# Minibinder variants against an EVE domain-containing protein

The target is an EVE domain-containing protein from Chloroflexota, or possibly a single domain of it.

Target sequence: MPNTYWLINLKSEEYLKNSSNKRNQIFTNRDNKKVSRMLSGDMLIFYISDKNRFVGISEIRSDEAEELSNKNLSIKVKKINHLNINNSVDGDQIGPRLEYVKRWAPEKWRLAMVGSLHIISQNDYNLIDSSIKSHLN

Starting binder sequence: MSPEAKRKGYEFFAKAKNMNEDQIVELLQSIGDSDDDATLLLLKRIGMMILLMQDRGESGPEEEAERMIN

The predicted pose of the binder on its target:
Amino acid sequence: MPNTYWLINLKSEEYLKNSSNKRNQIFTNRDNKKVSRMLSGDMLIFYISDKNRFVGISEIRSDEAEELSNKNLSIKVKKINHLNINNSVDGDQIGPRLEYVKRWAPEKWRLAMVGSLHIISQNDYNLIDSSIKSHLN
Amino acid sequence: MSPEAKRKGYEFFAKAKNMNEDQIVELLQSIGDSDDDATLLLLKRIGMMILLMQDRGESGPEEEAERMIN
């Protein structure tokens, strides 16, 4: 089956709370239906909404999420590329070009990103991945 | 549309009508943690209308919001 490309929208504070966890990504239980569909090999793109930045990519490394005692969900991940938020990809350089936002007004693409978890196309994943890679060293 | 969704639409419009894009996005993100995706979609569309009308110098966002909510 083809991989699914996920986009998570986080505030910078939420992103940083998880940043020390090298092996697991935490989701709120609200996303349970979507997280339960994640499979090993899927990709997860990080958009930081309060900074308007694309900052990183992780790979999903398990087929099942684990429910934590606080009811949040944990899924195994491998961090692929994660930039410092302050030196990451400016959302306005990429956002208007995404297929994901074309049915919205592209000039207001940030409104399409509202919501915690989205599925994007492979073309959108490739665009964001290329841009993140260009910001490495 | 539910009476609760309509109320949220009017409340959102009243707050957002004079906001810029950053403020509207932040407001919507705070609401987007709710479980009601249909209401969030309405509010996102109202926010887009406000911003596009501001950019175009158009008048009458109150009339347009009323049409979108009802």

All structures and outcomes here come from computation, not from experiment.

## Binder helix 2 and target R30

The first candidate is G32S, and bearing this substitution the binder is predicted to bind the target more strongly. Position 32 lies in the binder's second helix, where glycine and serine both make a backbone hydrogen bond to R30, a loop residue of the target. The difference appears next door, as binder D33 now also packs against that arginine. Serine has a less flexible backbone than glycine, so it may steady this stretch and help position D33. G32S enters the working design.

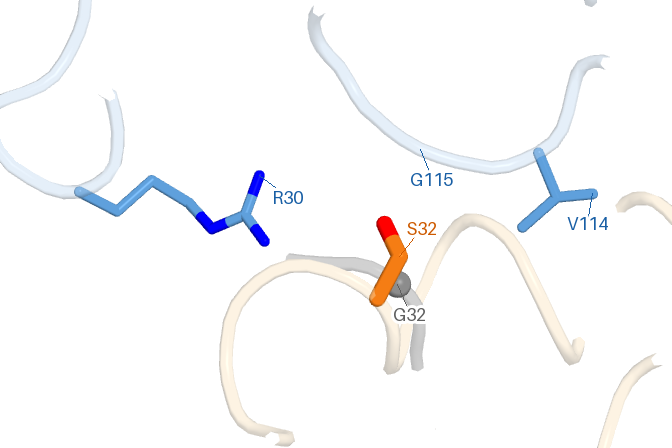
G32S near target R30, V114 and G115, with the old side chain in gray, the new one in orange and target residues in blue. The close-ups each come from a single predicted structure, whose polar contacts are dashed; the text follows the consensus of the predictions, so the two can differ.

Relative to the working design, D33E leaves the predicted interaction about as strong as before. The glutamate keeps the backbone hydrogen bond and the packing with target R30, but loses the salt bridge and brings its negative charge close to target E14. That this costs so little suggests the salt bridge is a minor contributor. The working design keeps D33.

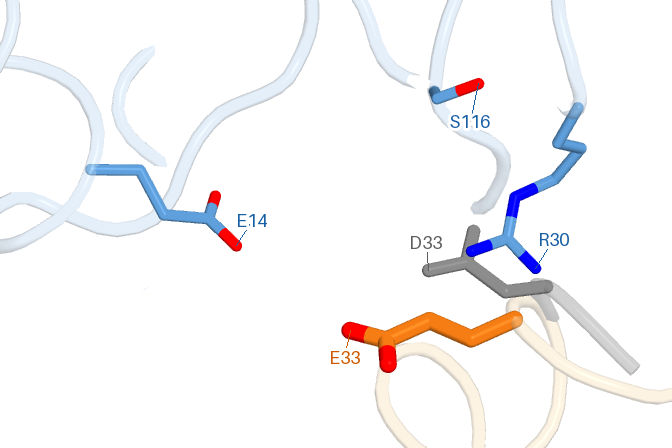
D33E with target E14, R30 and S116.

## Around target W104, K108 and V114

K44F gives a large loss in predicted affinity. In binder helix 3, K44 lies against target W104, A112 and V114 and hydrogen bonds to the backbone of A112 and V114. Lysine suits such a site because it pairs a slender hydrocarbon stem with a tip that donates hydrogen bonds. Phenylalanine is wider and has no side-chain donor, which probably explains the loss, although the variant cannot be placed on the target reliably. K44 stays.

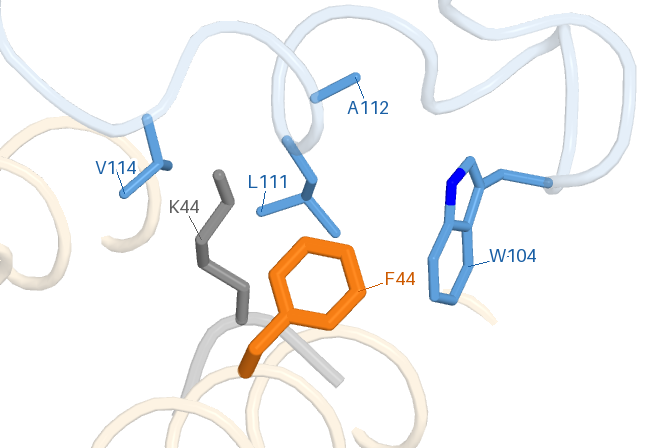
K44F among target W104, L111, A112 and V114.

For L28F, the computed effect on binding is a large decrease. L28, in binder helix 2, makes a hydrophobic contact with target V114. With phenylalanine there is no dependable model of the complex, so the new contacts are unknown. The rigid ring may simply not fit the space that leucine occupies. The change is dropped.

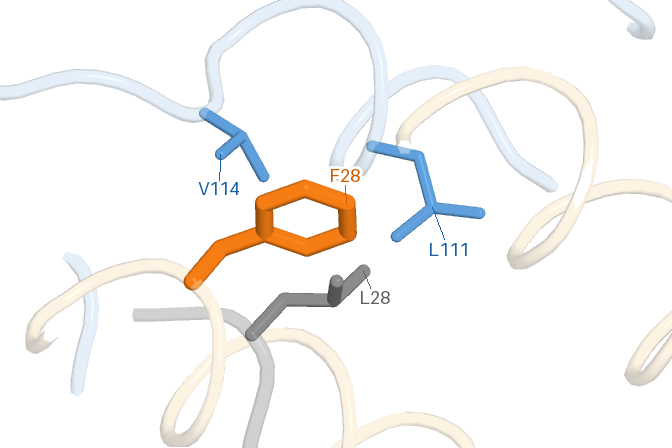
L28F beside target L111 and V114.

Carrying D55G, the binder is expected to bind less strongly. D55 in binder helix 3 forms a salt bridge with target K108, whereas glycine makes no consistent contact. Binder R45 also ends up near target R103, putting like charges together. The missing ion pair is the simplest explanation, and glycine may loosen the helix as well. D55 is retained.

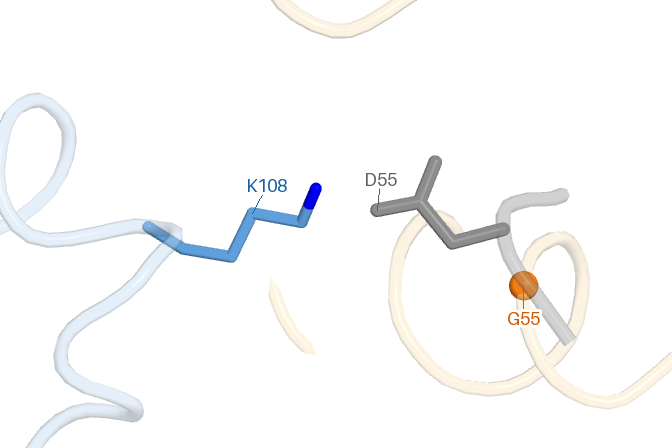
D55G opposite target K108.

## The flanks of helices 2 and 3

Together, E26D and R45K make the modelled interaction neither clearly stronger nor weaker than that of the working design. E26 in binder helix 2 forms a salt bridge with target K11, while the shorter aspartate finds no lasting partner. At binder position 45 in helix 3, arginine and lysine both only graze target W104. Neither contact seems to contribute much, though opposing effects could be hidden in the pair. Neither change is carried forward.

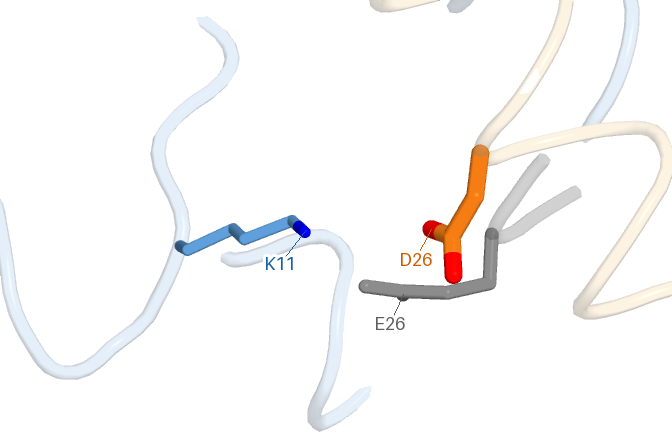
E26D and target K11.

The candidate combining E26W and L51Y shows a steep loss of predicted affinity. It replaces both the glutamate that pairs with target K11 and the helix 3 leucine that rests against target K108. No trustworthy binding arrangement emerges. Added aromatic bulk is a plausible cause, but this candidate cannot show which position is responsible. Both changes are set aside.

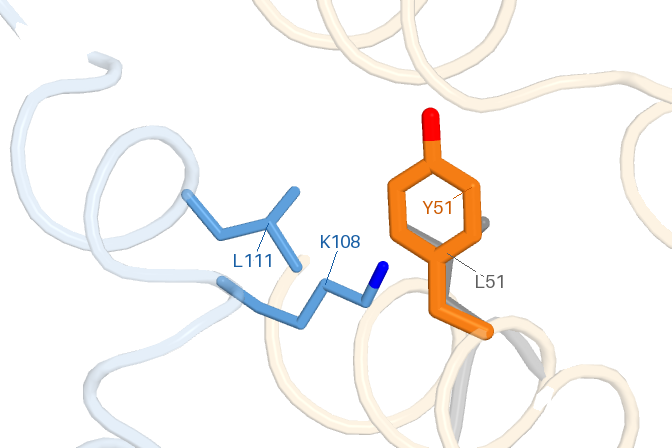
L51Y near target K108 and L111, with the variant laid onto the earlier design's pose.

With L51W alone, predicted binding decreases sharply. Binder L51 packs against target K108, a residue whose long hydrocarbon stem can serve as a nonpolar surface. The tryptophan variant cannot be positioned with confidence. Crowding is a reasonable inference, and it would also fit the preceding candidate with tyrosine here. L51 remains.

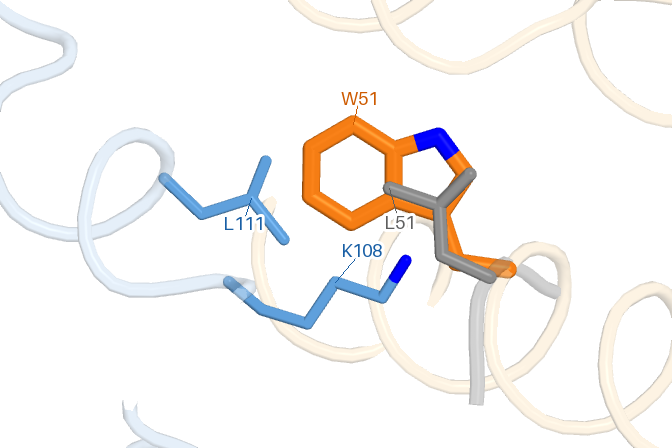
L51W with target K108 and L111.

## The target loops and the helix from R110 to M113

Bearing K44W, the binder is predicted to bind far less strongly. The change removes the lysine that nestles against target W104, A112 and V114 and bonds to the backbone of the latter two, and it leaves no reliable complex to inspect. Tryptophan can donate a hydrogen bond, but from a broad, rigid ring. Like phenylalanine, it seems unable to reproduce lysine's reach and shape. The working design is unchanged.

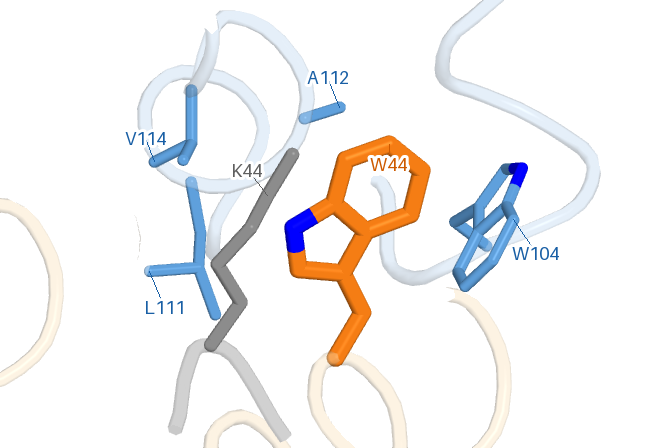
K44W among target W104, L111, A112 and V114.

Compared with the working design, D33W with G47I makes the computed interaction much weaker. Binder D33 engages target R30 through packing, a salt bridge and a backbone hydrogen bond, while G47 in helix 3 just brushes target L111. The variant's placement is too uncertain to give contacts. Isoleucine could crowd a spot where glycine lets the helix approach, or tryptophan could disturb the contact with R30, and the two possibilities are not separated. Neither change is kept.

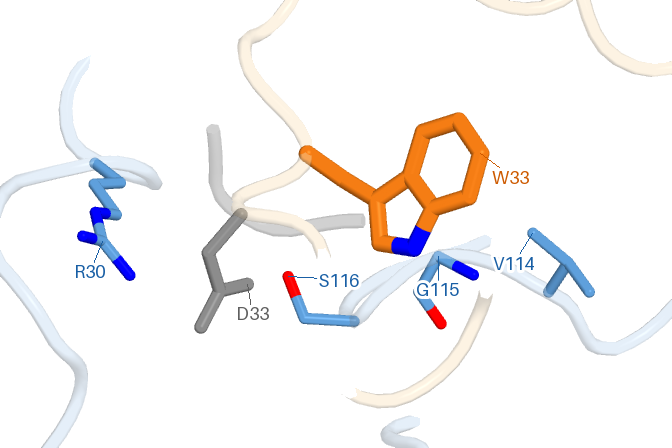
D33W near target R30, V114, G115 and S116.

D55Q brings a loss in predicted affinity. The binder's salt bridge to target K108 gives way to glancing contact with E107 and K108. Glutamine is polar and comfortable in a helix, yet it falls short as glycine does. This points to the negative charge as the useful feature, and D55 stays.

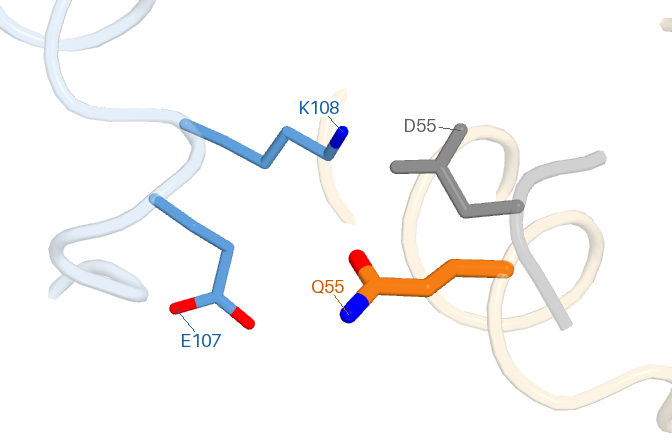
D55Q beside target E107 and K108.

For E21L, the computed effect on binding is a large increase. E21 in binder helix 2 forms a salt bridge with target K108, while leucine packs against both K108 and L111. Elsewhere, binder D37 gains a salt bridge with target K34, and binder Q29 loses its hydrogen bond to the backbone of target G115.

Covering nonpolar surface is probably worth more here than an ion pair that must compete with water, especially since target K108 has another acidic partner in binder D55. E21L joins G32S in the working design.

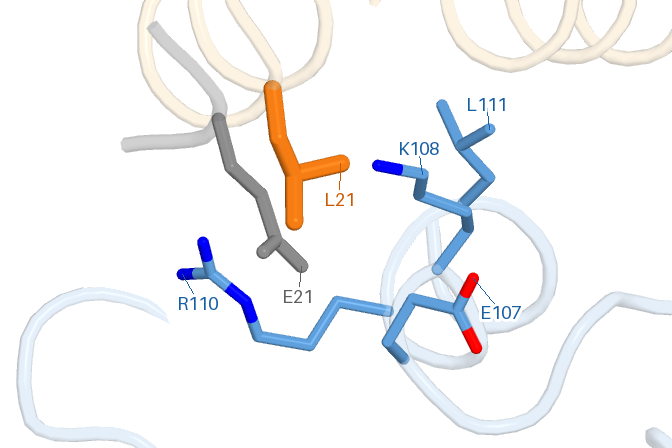
E21L with target E107, K108, R110 and L111.

With D22Y, the binder is expected to hold the target much less tightly. D22 in binder helix 2 forms a salt bridge with target R110, which tyrosine hardly reaches. Binder V25 gains packing against target L111, but evidently not enough to compensate. Although adjacent to position 21, this site appears to depend on charge pairing. D22 is retained.

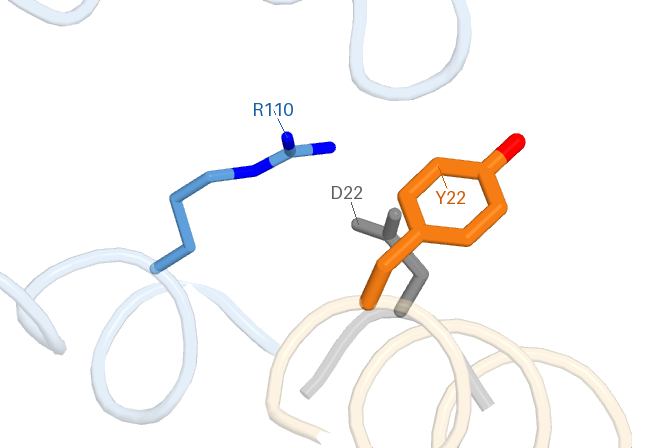
D22Y opposite target R110.

Relative to the working design, L21Y with M48V weakens the predicted interaction. Binder L21 packs against target K108 and L111. Tyrosine instead lies against E107, K108 and R110 and hydrogen bonds to the backbone of K108, W109 and R110. In binder helix 3, M48 covers target W104, A105, K108 and L111, of which the shorter valine keeps W104 and L111. Binder L41 and L52 gain packing with target W104 and A105 respectively, and binder E26 loses its salt bridge to target K11.

The new hydrogen bonds thus do not add up to a better design. Lost nonpolar packing at either position, or valine's weaker preference for helices, could be responsible. Both changes are dropped.

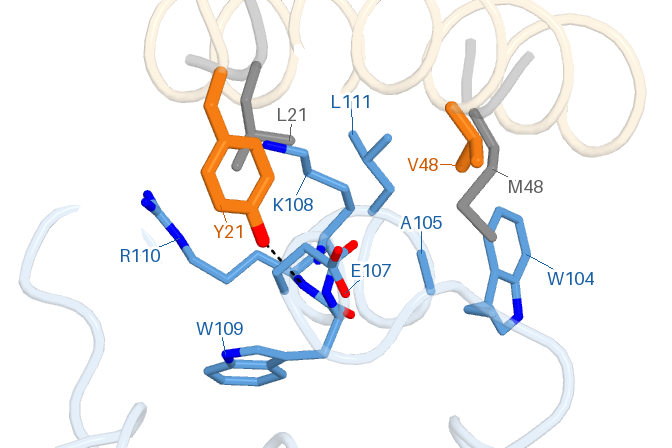
L21Y and M48V with target W104, A105 and E107 through L111.

## The face of binder helix 3

K44I produces a large loss in predicted affinity. Isoleucine still touches target W104 and V114, but lacks lysine's packing with L111 and A112 and its hydrogen bonds to the backbone of A112 and V114. The salt bridge from binder D37 to target K34 also disappears, as does the contact of binder M48 with target A105. Taken with the aromatic replacements, this suggests that nonpolar contact cannot substitute for lysine's length and charged tip. K44 stays.

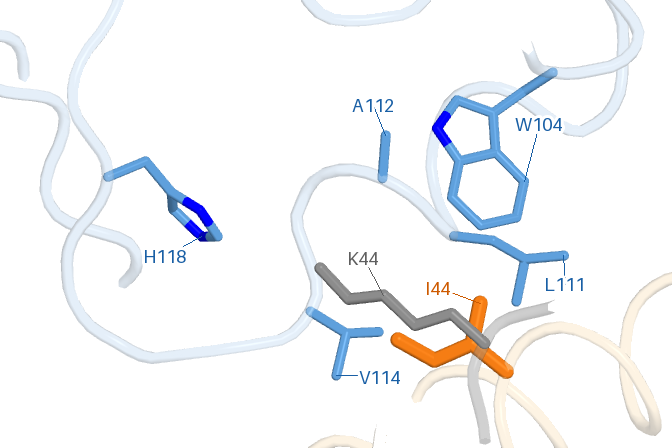
K44I among target W104, L111, A112, V114 and H118.

For L52F, modelled binding decreases. In the working design, binder L52 makes only faint contact with target A105, and phenylalanine makes equally faint contact with target K108. These contacts do not explain the result. The change is not kept.

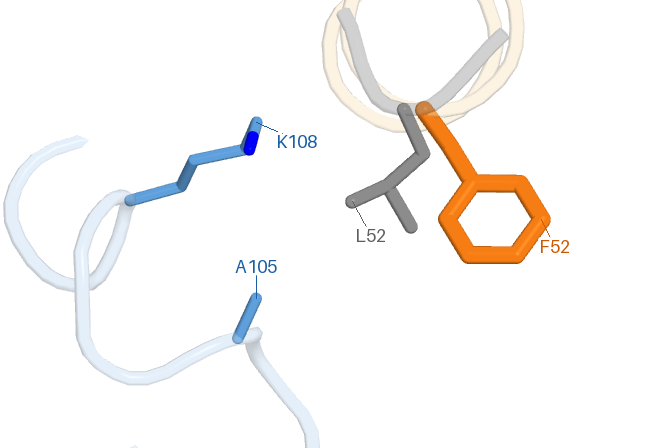
L52F near target A105 and K108.

Bearing D55Y, the binder is predicted to bind much less strongly. The aspartate pairs with target K108 despite lying near the like charge of target E107. Tyrosine makes no stable contact, and binder M48 loses its packing against target A105. Glycine, glutamine and tyrosine all give up the same salt bridge, and tyrosine's bulk may account for its heavier cost. D55 remains.

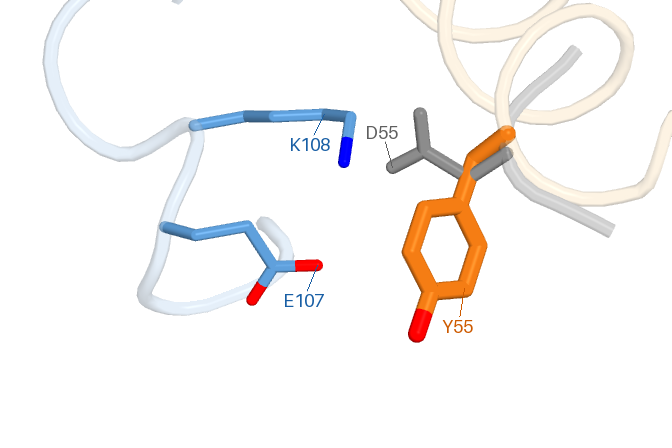
D55Y beside target E107 and K108.

## The binder loop and its neighbouring helices

Against the working design, D35L with M48L makes the computed interaction stronger. D35, in the loop between binder helices 2 and 3, lightly touches target R30 and K33, and leucine there only skims R30. At binder position 48, leucine keeps methionine's packing with target W104, K108 and L111 but not A105. Binder K44 gains a hydrogen bond to the backbone of target L111, while binder E26 loses its salt bridge with target K11.

Leucine favors helices and is less flexible than methionine, so it may fit this patch in a way that helps seat K44. The loop change could also contribute, and neither is tested alone. Both enter the working design.

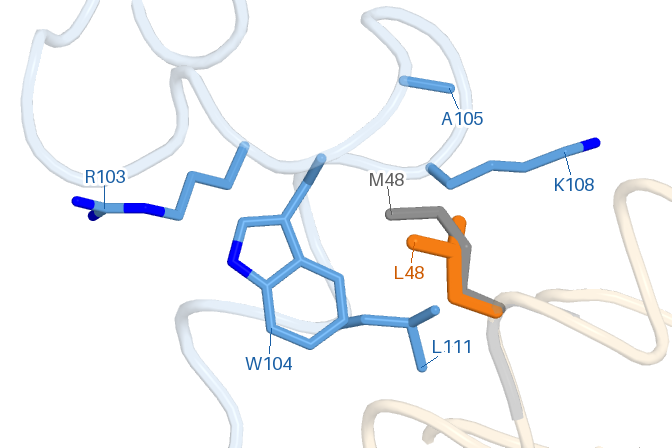
M48L with target R103, W104, A105, K108 and L111.

D33Y gives roughly equal predicted affinity. Tyrosine keeps the packing against target R30 but gives up the salt bridge and backbone hydrogen bond, while binder E26 regains its salt bridge with target K11. An aromatic ring can lie favorably against arginine, which may offset the losses. As with D33E, the ion pair at this position looks dispensable. The working design keeps D33.

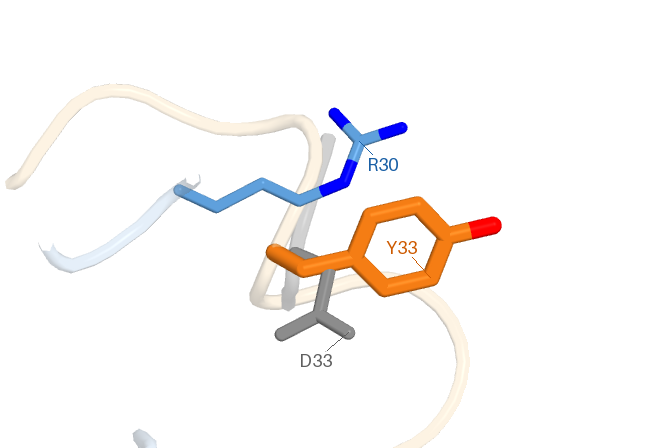
D33Y against target R30.

## The whole interface

The best design of the series carries E21L, G32S, D35L and M48L. It is predicted to bind far more strongly than the starting binder, and its interface is modelled with confidence.

Final binder sequence: MSPEAKRKGYEFFAKAKNMNLDQIVELLQSISDSLDDATLLLLKRIGLMILLMQDRGESGPEEEAERMIN

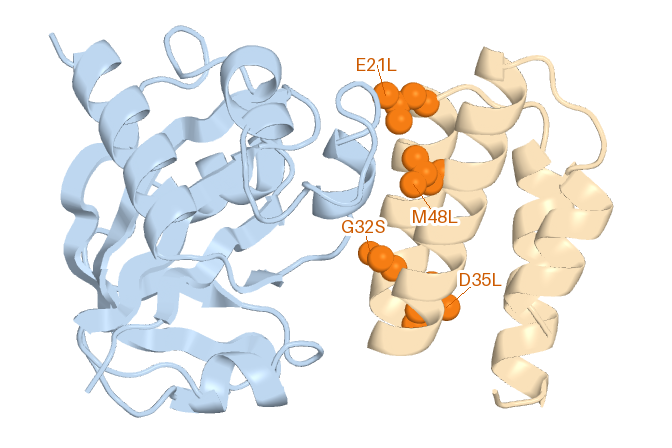
The whole final complex, with the target in pale blue, the binder in pale orange and the side chains that differ from the start as orange spheres.

The predictions favor a binder whose helices cover target W104, L111, V114 and the stems of K108 and R110 with aliphatic side chains. Leucines at binder positions 21, 28, 40, 48 and 51 do this, together with V25. The clearest single gain comes from leucine in place of glutamate at position 21. Within this patch, the predictions strongly favor lysine at binder position 44, where it both packs and hydrogen bonds to the target backbone at L111, A112 and V114.

Charge is favored selectively. Aspartates at binder positions 22 and 55 pair with target R110 and K108, and every uncharged replacement tried lowers predicted binding. The salt bridges from binder E26 and D33 appear more expendable. Serine is preferred to glycine at binder position 32, and leucines at 35 and 48 are supported as a pair. The final model also has binder Q29 hydrogen bonding to target N9 and the G115 backbone, and binder D37 pairing with target K34, though neither position is varied.

The predictions argue against replacing binder K44 with a hydrophobic residue, removing the charge at 22 or 55, and placing aromatic rings at 28, 51 or 52. Tyrosine at 21, tryptophan at 26 or 33, isoleucine at 47 and valine at 48 appear only in paired changes that lower predicted binding, so their individual costs remain uncertain.